The target is a bacterial protein containing an ASCH domain. Its binding site combines strands, arginine- and lysine-rich loops and a short stretch of helix.

Target sequence: MVAYNFKKQFVPLIEAGLKRQTIRAPRKRHTKPGEAIQLYTGMRTRACRKLVNPDPICISVEPLLMNDELGIKLDDRWLSQNALETLAVADGFSDWESCSRFFETVHGLPFQGVLIKWEPQEDNQ

Starting binder, an 81-residue helical miniprotein: DDKYFKIMDNFLEENYKKLSEDELLDELKEMSSSPEAEAFFRKYYKDEWKDYKKNFGGSFKKWMDEFLENWVYSFLDDLKA

A model of the two together, with the target as the first chain:
Amino acid sequence: MVAYNFKKQFVPLIEAGLKRQTIRAPRKRHTKPGEAIQLYTGMRTRACRKLVNPDPICISVEPLLMNDELGIKLDDRWLSQNALETLAVADGFSDWESCSRFFETVHGLPFQGVLIKWEPQEDNQ
Amino acid sequence: DDKYFKIMDNFLEENYKKLSEDELLDELKEMSSSPEAEAFFRKYYKDEWKDYKKNFGGSFKKWMDEFLENWVYSFLDDLKA
């Protein structure tokens, strides 16, 4: 039962199926491919609710390093500029510059963590 | 009734620089071991418990411990570097 909480700015994108990934700091246990994950907003408040139903399925968890000069390294490869911009938009930002400023503010750069991606489960309805 | 939202987050705010993630979790579990805490989680997280029970069939205690772990990580994710 792994859960992730999201800031309000990302909620519309997740609900619309436009954001299907998150970048997170290291922790004792992250999700793994094949596992259902719970996506929340307002998790530590009475306004707690799930953003995606049924719970989506994790499809990948990749080690990630973010550096303001070099961009993003996934596993053992630095992304091209085009891939970097594509990832930033997929993560819910206008571009890489906006993405990097967000992570610099929240975590500081360089940042080491994971990129988690999910796919919605088909609604049997 | 909703005092546990503040109690848990105030504890985390006061201690996250002093205690490890495991220590924070252990203390939250300790703080949440009362019948009053159980009533709080049953009231405000009813749907989350219902989904867990349906999908995994585990105990309320096991669900609550896992939810508290996610609470700690949610708090730590919200901190600025």
């Amino acid at each position: 039962m792994v859960a992730y909480n999201f800031k309000k700015q990302f909620v519309p994108l997740i609900e619309a199926g436009l954001k299907r990934q998150t970048i997170r700091a290291p922790r004792k246990r992250h999700t793994k491919p094949g596992e259902a994950i719970q996506l929340y907003t307002g998790m530590r408040t009475r306004a707690c609710r799930k953003l995606v139903n049924p719970d989506p399925i994790c499809i990948s968890v990749e080690p990630l390093l973010m550096n303001d000069e070099l961009g993003i390294k996934l596993d053992d490869r630095w992304l091209s500029q085009n891939a970097l911009e594509t990832l930033a938009v997929a993560d819910g930002f206008s571009d890489w510059e906006s993405c990097s400023r967000f992570f610099e503010t929240v975590h500081g750069l360089p940042f080491q963590g994971v990129l988690i991606k999910w796919e919605p489960q088909e609604d049997n309805q | 009734d909703d005092k546990y939202f503040k109690i848990m987050d105030n504890f985390l705010e006061e201690n996250y620089k002093k205690l490890s993630e495991d220590e924070l979790l252990d203390e939250l579990k300790e703080m949440s071991s009362s019948p009053e805490a159980e009533a709080f989680f049953r009231k405000y997280y009813k749907d989350e418990w219902k989904d867990y029970k349906k999908n995994f069939g585990g105990s309320f205690k096991k669900w609550m411990d896992e939810f508290l772990e996610n609470w700690v990580y949610s708090f730590l994710d919200d901190l600025k570097a």

The binder's first, third and fourth helices meet the target loop bearing M43, R44, T45 and R46, while its second approaches target K28. All structures and binding effects here are computed, not measured, and may be mistaken. Each variant is compared with the reference, the best design up to that point. Substitutions are always in the binder.

## D9→E and L25→I

Together, D9→E and L25→I come out ahead in the prediction. In helix 1, the longer glutamate keeps the salt bridge that aspartate makes with target R44, but no longer packs against it. Position 25, in helix 2, has no lasting target contact with either side chain. The contacts do not explain the gain or assign it to one substitution. Both are carried forward in the new reference.

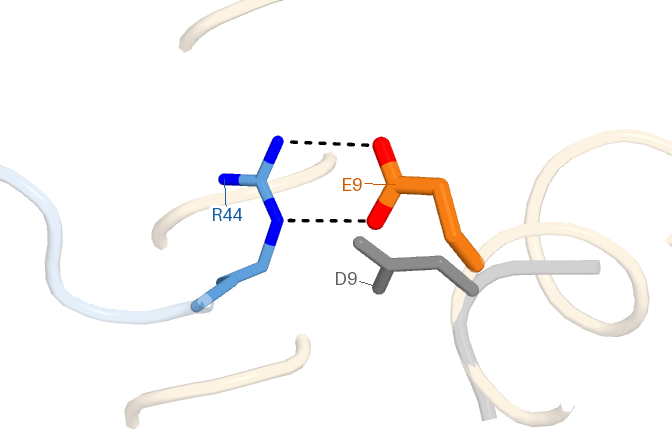
D9→E beside target R44, with the old side chain in gray, the new one in orange and the target in blue. The close-ups each come from a single predicted structure, whose polar contacts are dashed; the description keeps to bonds found in a majority of the models.

## F5→D and K80→I

With F5→D and K80→I, predicted binding is much weaker. The phenylalanine in helix 1 lies against target R44, T45 and R46; aspartate trades that broad contact for a salt bridge to R46. Near the binder's C terminus, isoleucine gives up the packing and backbone hydrogen bond to target H107, and only grazes T105 and V106. Either loss could contribute.

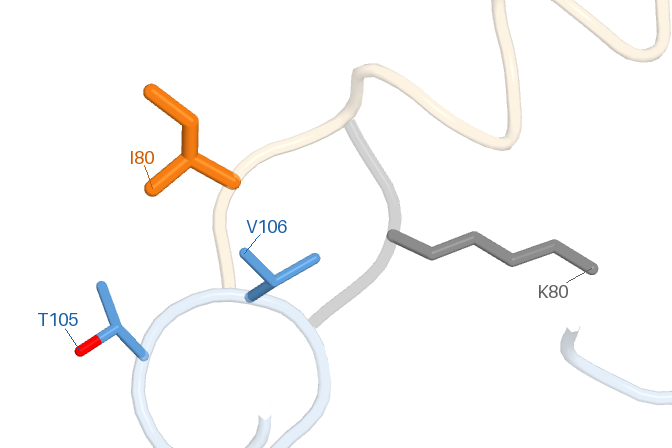
K80→I near target T105 and V106, with the old binder superimposed on the new pose.

## E9→L and F75→Y

The combination of E9→L and F75→Y is predicted to impair binding. Leucine cannot form the glutamate's salt bridge and scarcely reaches target R44. In helix 4, tyrosine rests against that arginine as phenylalanine does. The lost polar contact is the likelier cause, though this variant cannot separate the two.

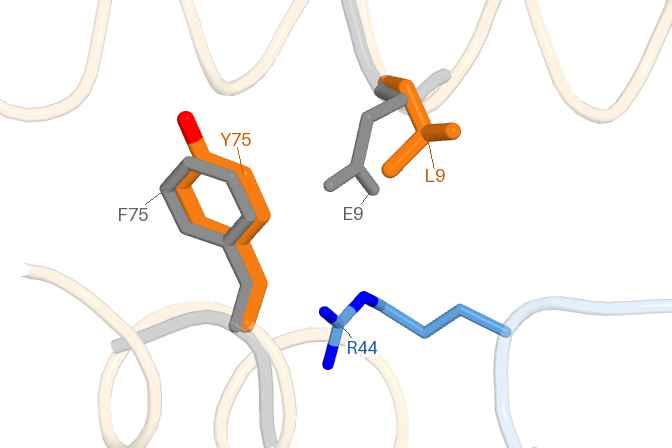
E9→L and F75→Y around target R44.

## D78→H and A81→G

A binder carrying D78→H and A81→G is less likely to bind, by the model. Histidine, usually uncharged, loses the salt bridge from helix 4 to target R44 and makes only glancing contact with it and K7. Glycine removes the terminal methyl group that sits against target H107. The cost may come from either site.

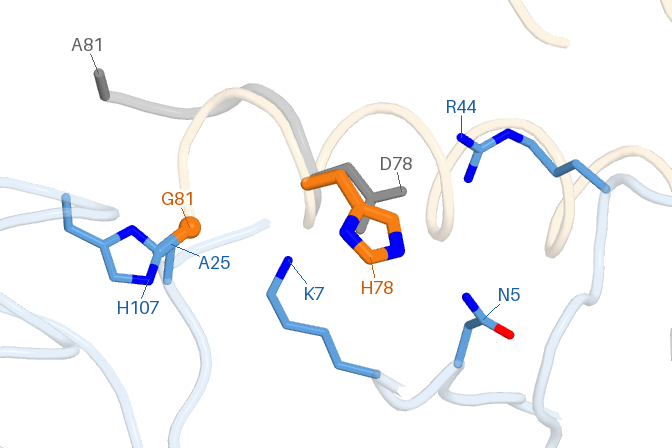
D78→H and A81→G near target K7, R44 and H107, with the old binder superimposed on the new pose.

## F5→P

On its own, F5→P is predicted to be harmful. Phenylalanine spans target R44, T45 and R46, whereas proline just brushes R44. This suggests that the loop needs a broad side chain lying across it, although proline may also disturb helix 1, since it has no backbone NH to donate.

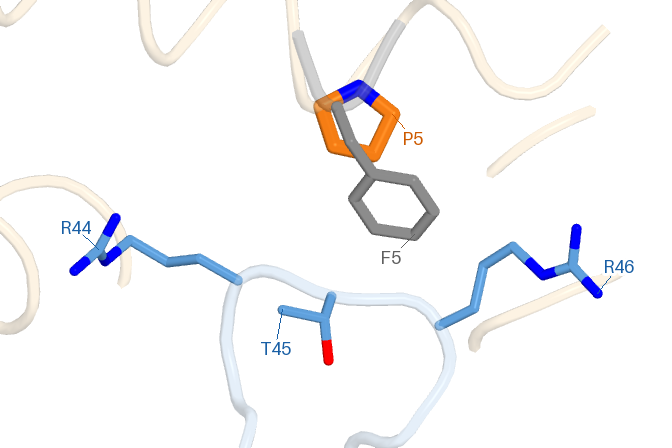
F5→P beside target R44, T45 and R46.

## E9→Q

E9→Q is predicted to be harmless, with no clear gain either. Glutamine has the reach of glutamate, and replaces the salt bridge to target R44 with a hydrogen bond. A polar partner for the arginine therefore seems sufficient here, even without a charge. The reference keeps E9.

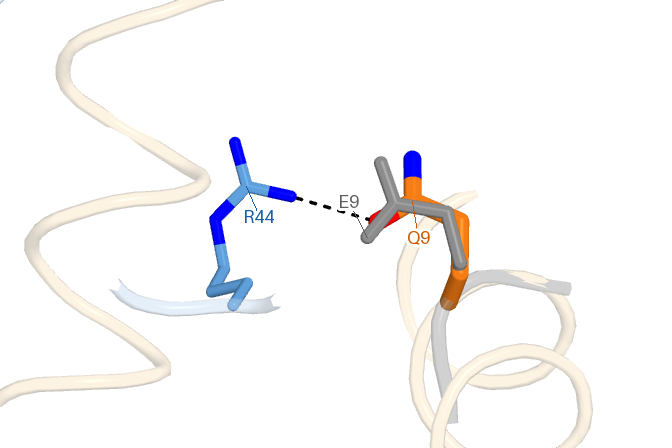
E9→Q beside target R44.

## Y73→H

Predicted binding is about the same with Y73→H. Both rings pack against target R27 from helix 4, and histidine adds a hydrogen bond to it. Either flat side chain apparently serves, and the extra bond brings no evident advantage. Y73 stays.

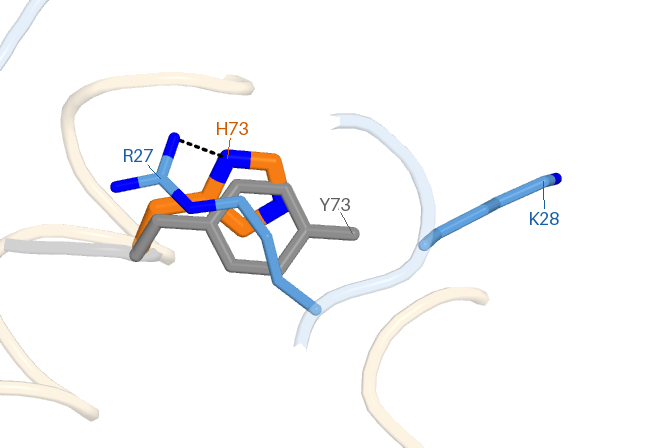
Y73→H beside target R27 and K28.

## S74→G

S74→G comes out behind in the prediction. The serine in helix 4 hydrogen-bonds to target R44, including through a backbone contact, while glycine is left almost out of touch with it. Losing the hydroxyl probably matters, and glycine's flexibility may also loosen the helix.

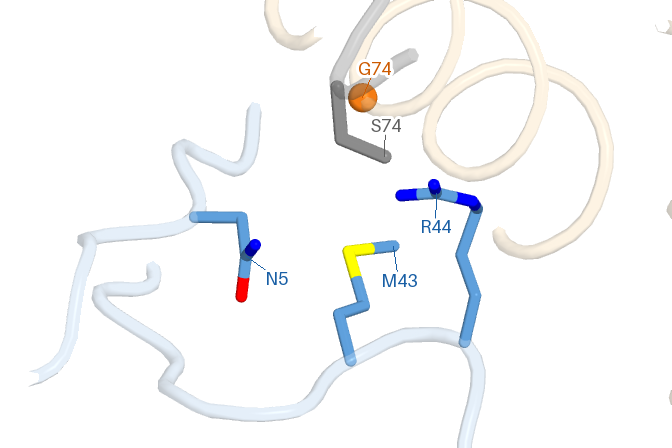
S74→G near target N5, M43 and R44.

## F67→L

With F67→L, predicted binding is weaker. From helix 4, phenylalanine packs against target M1, Y40 and M43, a nonpolar patch in an otherwise highly charged site. Leucine retains only a faint contact with M43, and binder Y52, W63 and E66 also lose their packing on target M1. Hydrophobicity alone seems insufficient without the ring's size and shape.

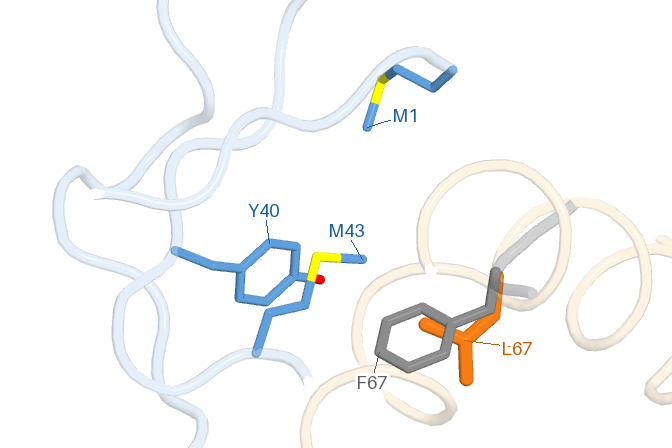
F67→L among target M1, Y40 and M43.

## W71→Y

W71→Y is predicted to improve binding. Both aromatic side chains lie against target R44 from helix 4, so the difference shows up elsewhere. Binder S74 now packs on R44, F56 meets target M1, and A81 makes a backbone hydrogen bond with target V106. In exchange, the backbone bond between S74 and R44 disappears, as does the packing of binder W63 and E66 on M1. The smaller ring may let the helix settle differently. Y71 joins the reference.

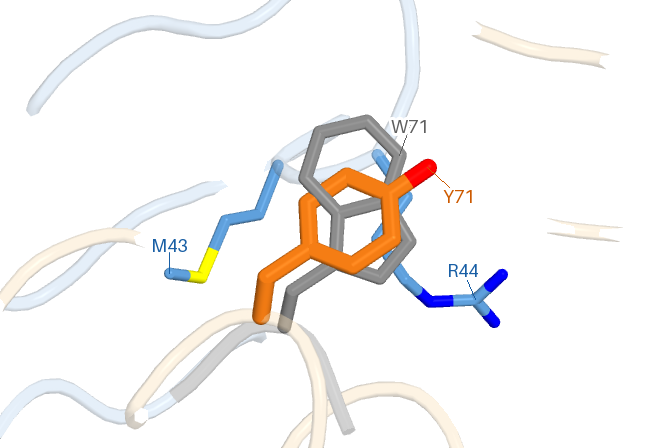
W71→Y beside target M43 and R44.

## E21→D and K80→E

The pair E21→D and K80→E comes out behind in the prediction. In helix 2, glutamate packs on target R27 and hydrogen-bonds to the backbone of K28; aspartate, one carbon shorter, sustains neither contact. Position 80 loses only a marginal contact with target V106, though neighboring A81 also leaves target H107. Lost reach at position 21 is plausible as a cause, but is not isolated.

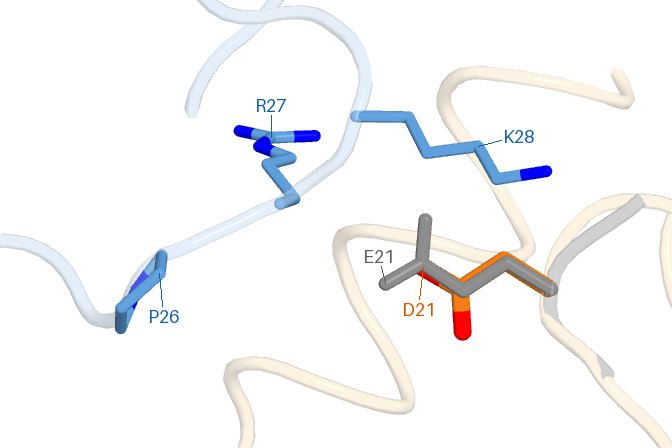
E21→D near target P26, R27 and K28.

## E9→W and D51→L

E9→W with D51→L is predicted to impair binding severely. Tryptophan forfeits the salt bridge to target R44 and hardly contacts it. In helix 3, leucine replaces a salt bridge to target K50 with packing, while removing a negative charge from beside target D55. Binder A81 also loses its hold on target V106 and H107. Nonpolar groups appear to be poor replacements for these charge pairs, although their separate costs are unknown.

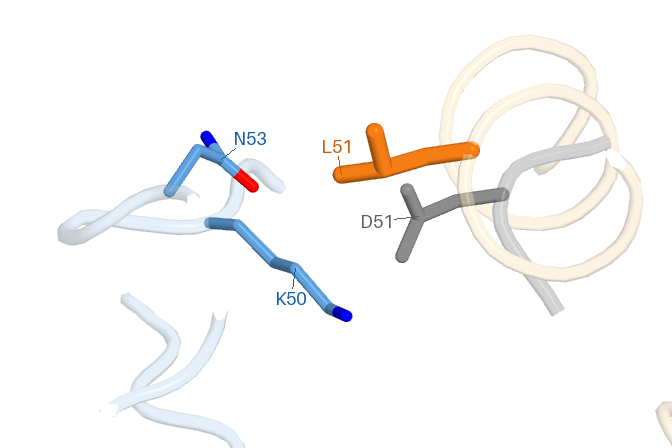
D51→L near target K50 and N53.

## E21→Q

E21→Q leaves predicted binding essentially unchanged. Glutamine no longer packs on target R27 but preserves the hydrogen bond to the backbone of K28. Since the shorter aspartate loses that bond, length appears to count for more than charge here. The reference retains E21.

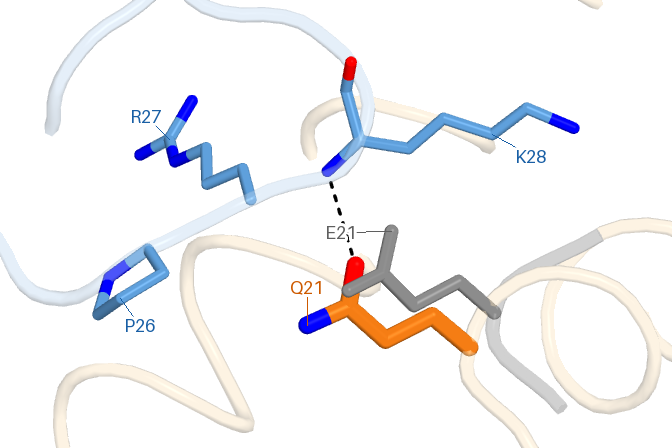
E21→Q near target P26, R27 and K28.

## E48→N

The substitution E48→N makes the design less likely to bind, by the model. The glutamate in helix 3 lies along target Y40 and C48. Asparagine gives up that packing for a hydrogen bond to Y40, and binder A81 loses its backbone bond to target V106. The new bond apparently does not compensate for these losses.

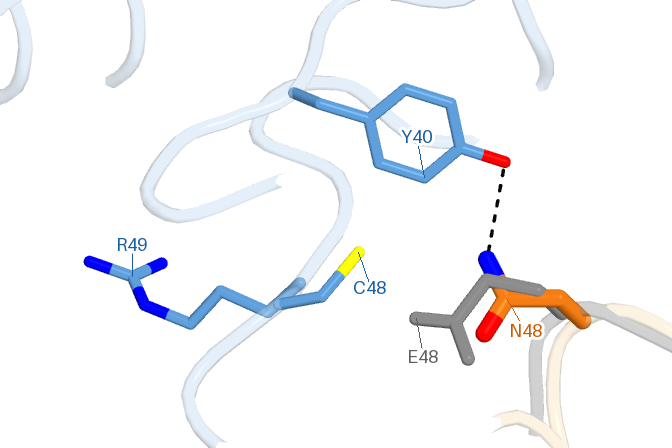
E48→N near target Y40, C48 and R49.

## F56→E and F75→Y

Taken together, F56→E and F75→Y are predicted to be harmless. Glutamate loses most of the packing that F56 makes from helix 3 onto target M1, while tyrosine again keeps the contact with target R44. Unless the effects cancel, both are tolerated, which also points toward E9→L as the liability in the earlier pairing with F75→Y. Neither substitution is carried forward.

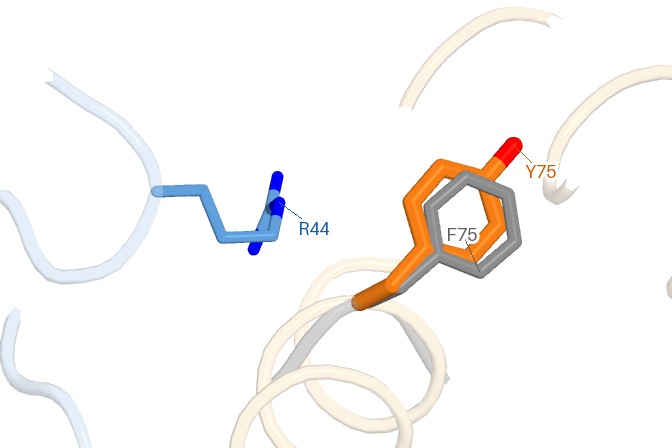
F75→Y beside target R44.

## F67→Y

F67→Y is predicted to be harmful. Tyrosine keeps the packing on target M43 and hydrogen-bonds to its backbone, but loses contact with target Y40. Accommodating the hydroxyl may pull the ring out of place. Leucine also loses Y40, so phenylalanine seems the best fit of the three for this patch.

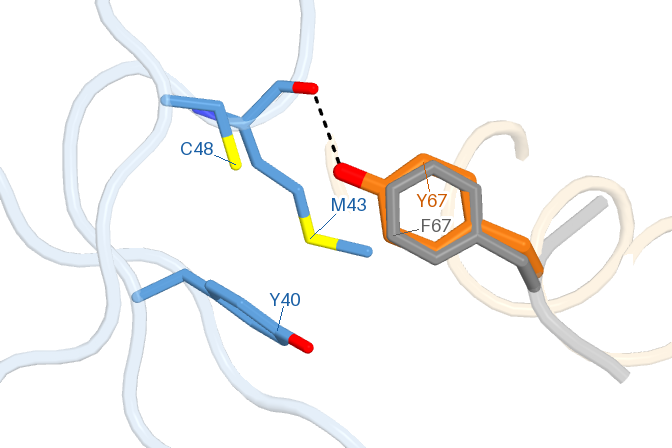
F67→Y among target Y40, M43 and C48.

## N70→H

With N70→H, predicted binding is stronger. Asparagine, in helix 4, hydrogen-bonds to the backbone of target M1 and A3 and packs on V2 and A3. Histidine keeps the bond to A3, gives up the one to M1, and extends its packing to target M1 and M43. Binder F67 also gains contact with target M1, F56 with Q38, and E21 with K28. The ring probably helps by filling more space while still bonding to the strand. H70 enters the reference.

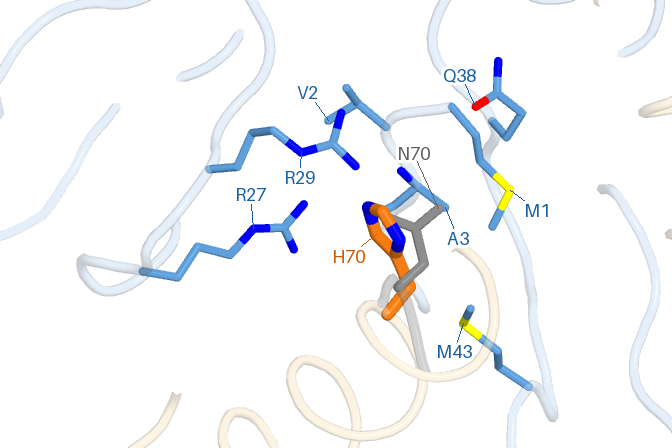
N70→H among target M1, V2, A3 and M43.

## E9→D and E48→R

Combining E9→D and E48→R is predicted to impair binding. The main contacts survive: aspartate forms a salt bridge with target R44, and arginine packs on target Y40 and C48. A positive charge near target R49 and K50 may be unfavorable, but the return to D9 could also contribute, as could the lost hydrogen bond between binder S74 and target N5. The contacts do not settle the cause.

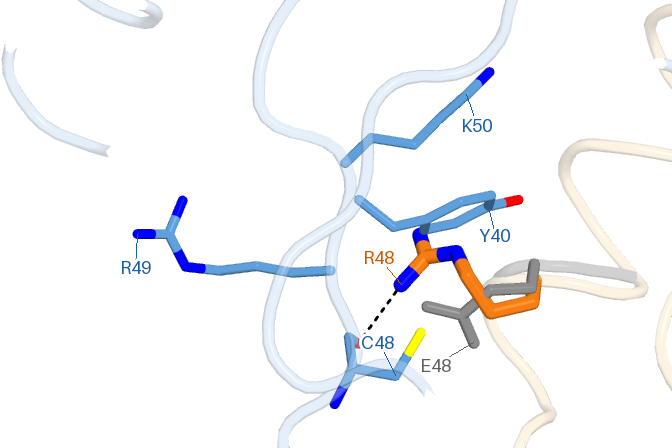
E48→R near target Y40, C48, R49 and K50.

## What the target wants

The best design carries D9→E, L25→I, N70→H and W71→Y. It comes out far ahead of the starting binder in the prediction, and its interface is modelled with confidence.

Final binder: DDKYFKIMENFLEENYKKLSEDELIDELKEMSSSPEAEAFFRKYYKDEWKDYKKNFGGSFKKWMDEFLEHYVYSFLDDLKA

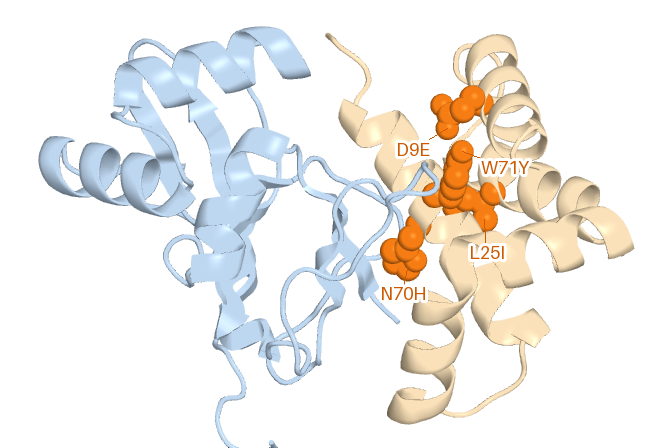
The final complex, with the target in pale blue, the binder in pale orange and the side chains that differ from the start as orange spheres.

The predictions favor surrounding target R44 with both aromatic and polar groups. Binder F5, Y71 and F75 supply the rings, with tyrosine preferred to tryptophan at 71 and apparently tolerated at 75. Glutamate or glutamine at 9, serine at 74 and aspartate at 78 supply the polar partners.

Around target M1, A3, Y40 and M43, the model favors close fit: phenylalanine at binder position 67, histidine at 70 and glutamate at 48. Along target R27 and K28, it accepts tyrosine or histidine at 73 and a long polar side chain at 21. The best design also pairs D51 with target K50 and rests A81 on target H107, though neither is tested alone.

The predictions argue against removing the ring at 5, placing glycine at 74, or using leucine or tyrosine at 67. Less certainly, because the evidence comes from paired substitutions, they disfavor nonpolar residues at 9 and 51, a shorter side chain at 21, histidine at 78 and arginine at 48. Trading packing for a new hydrogen bond, as with asparagine at 48 and tyrosine at 67, is also predicted to weaken binding.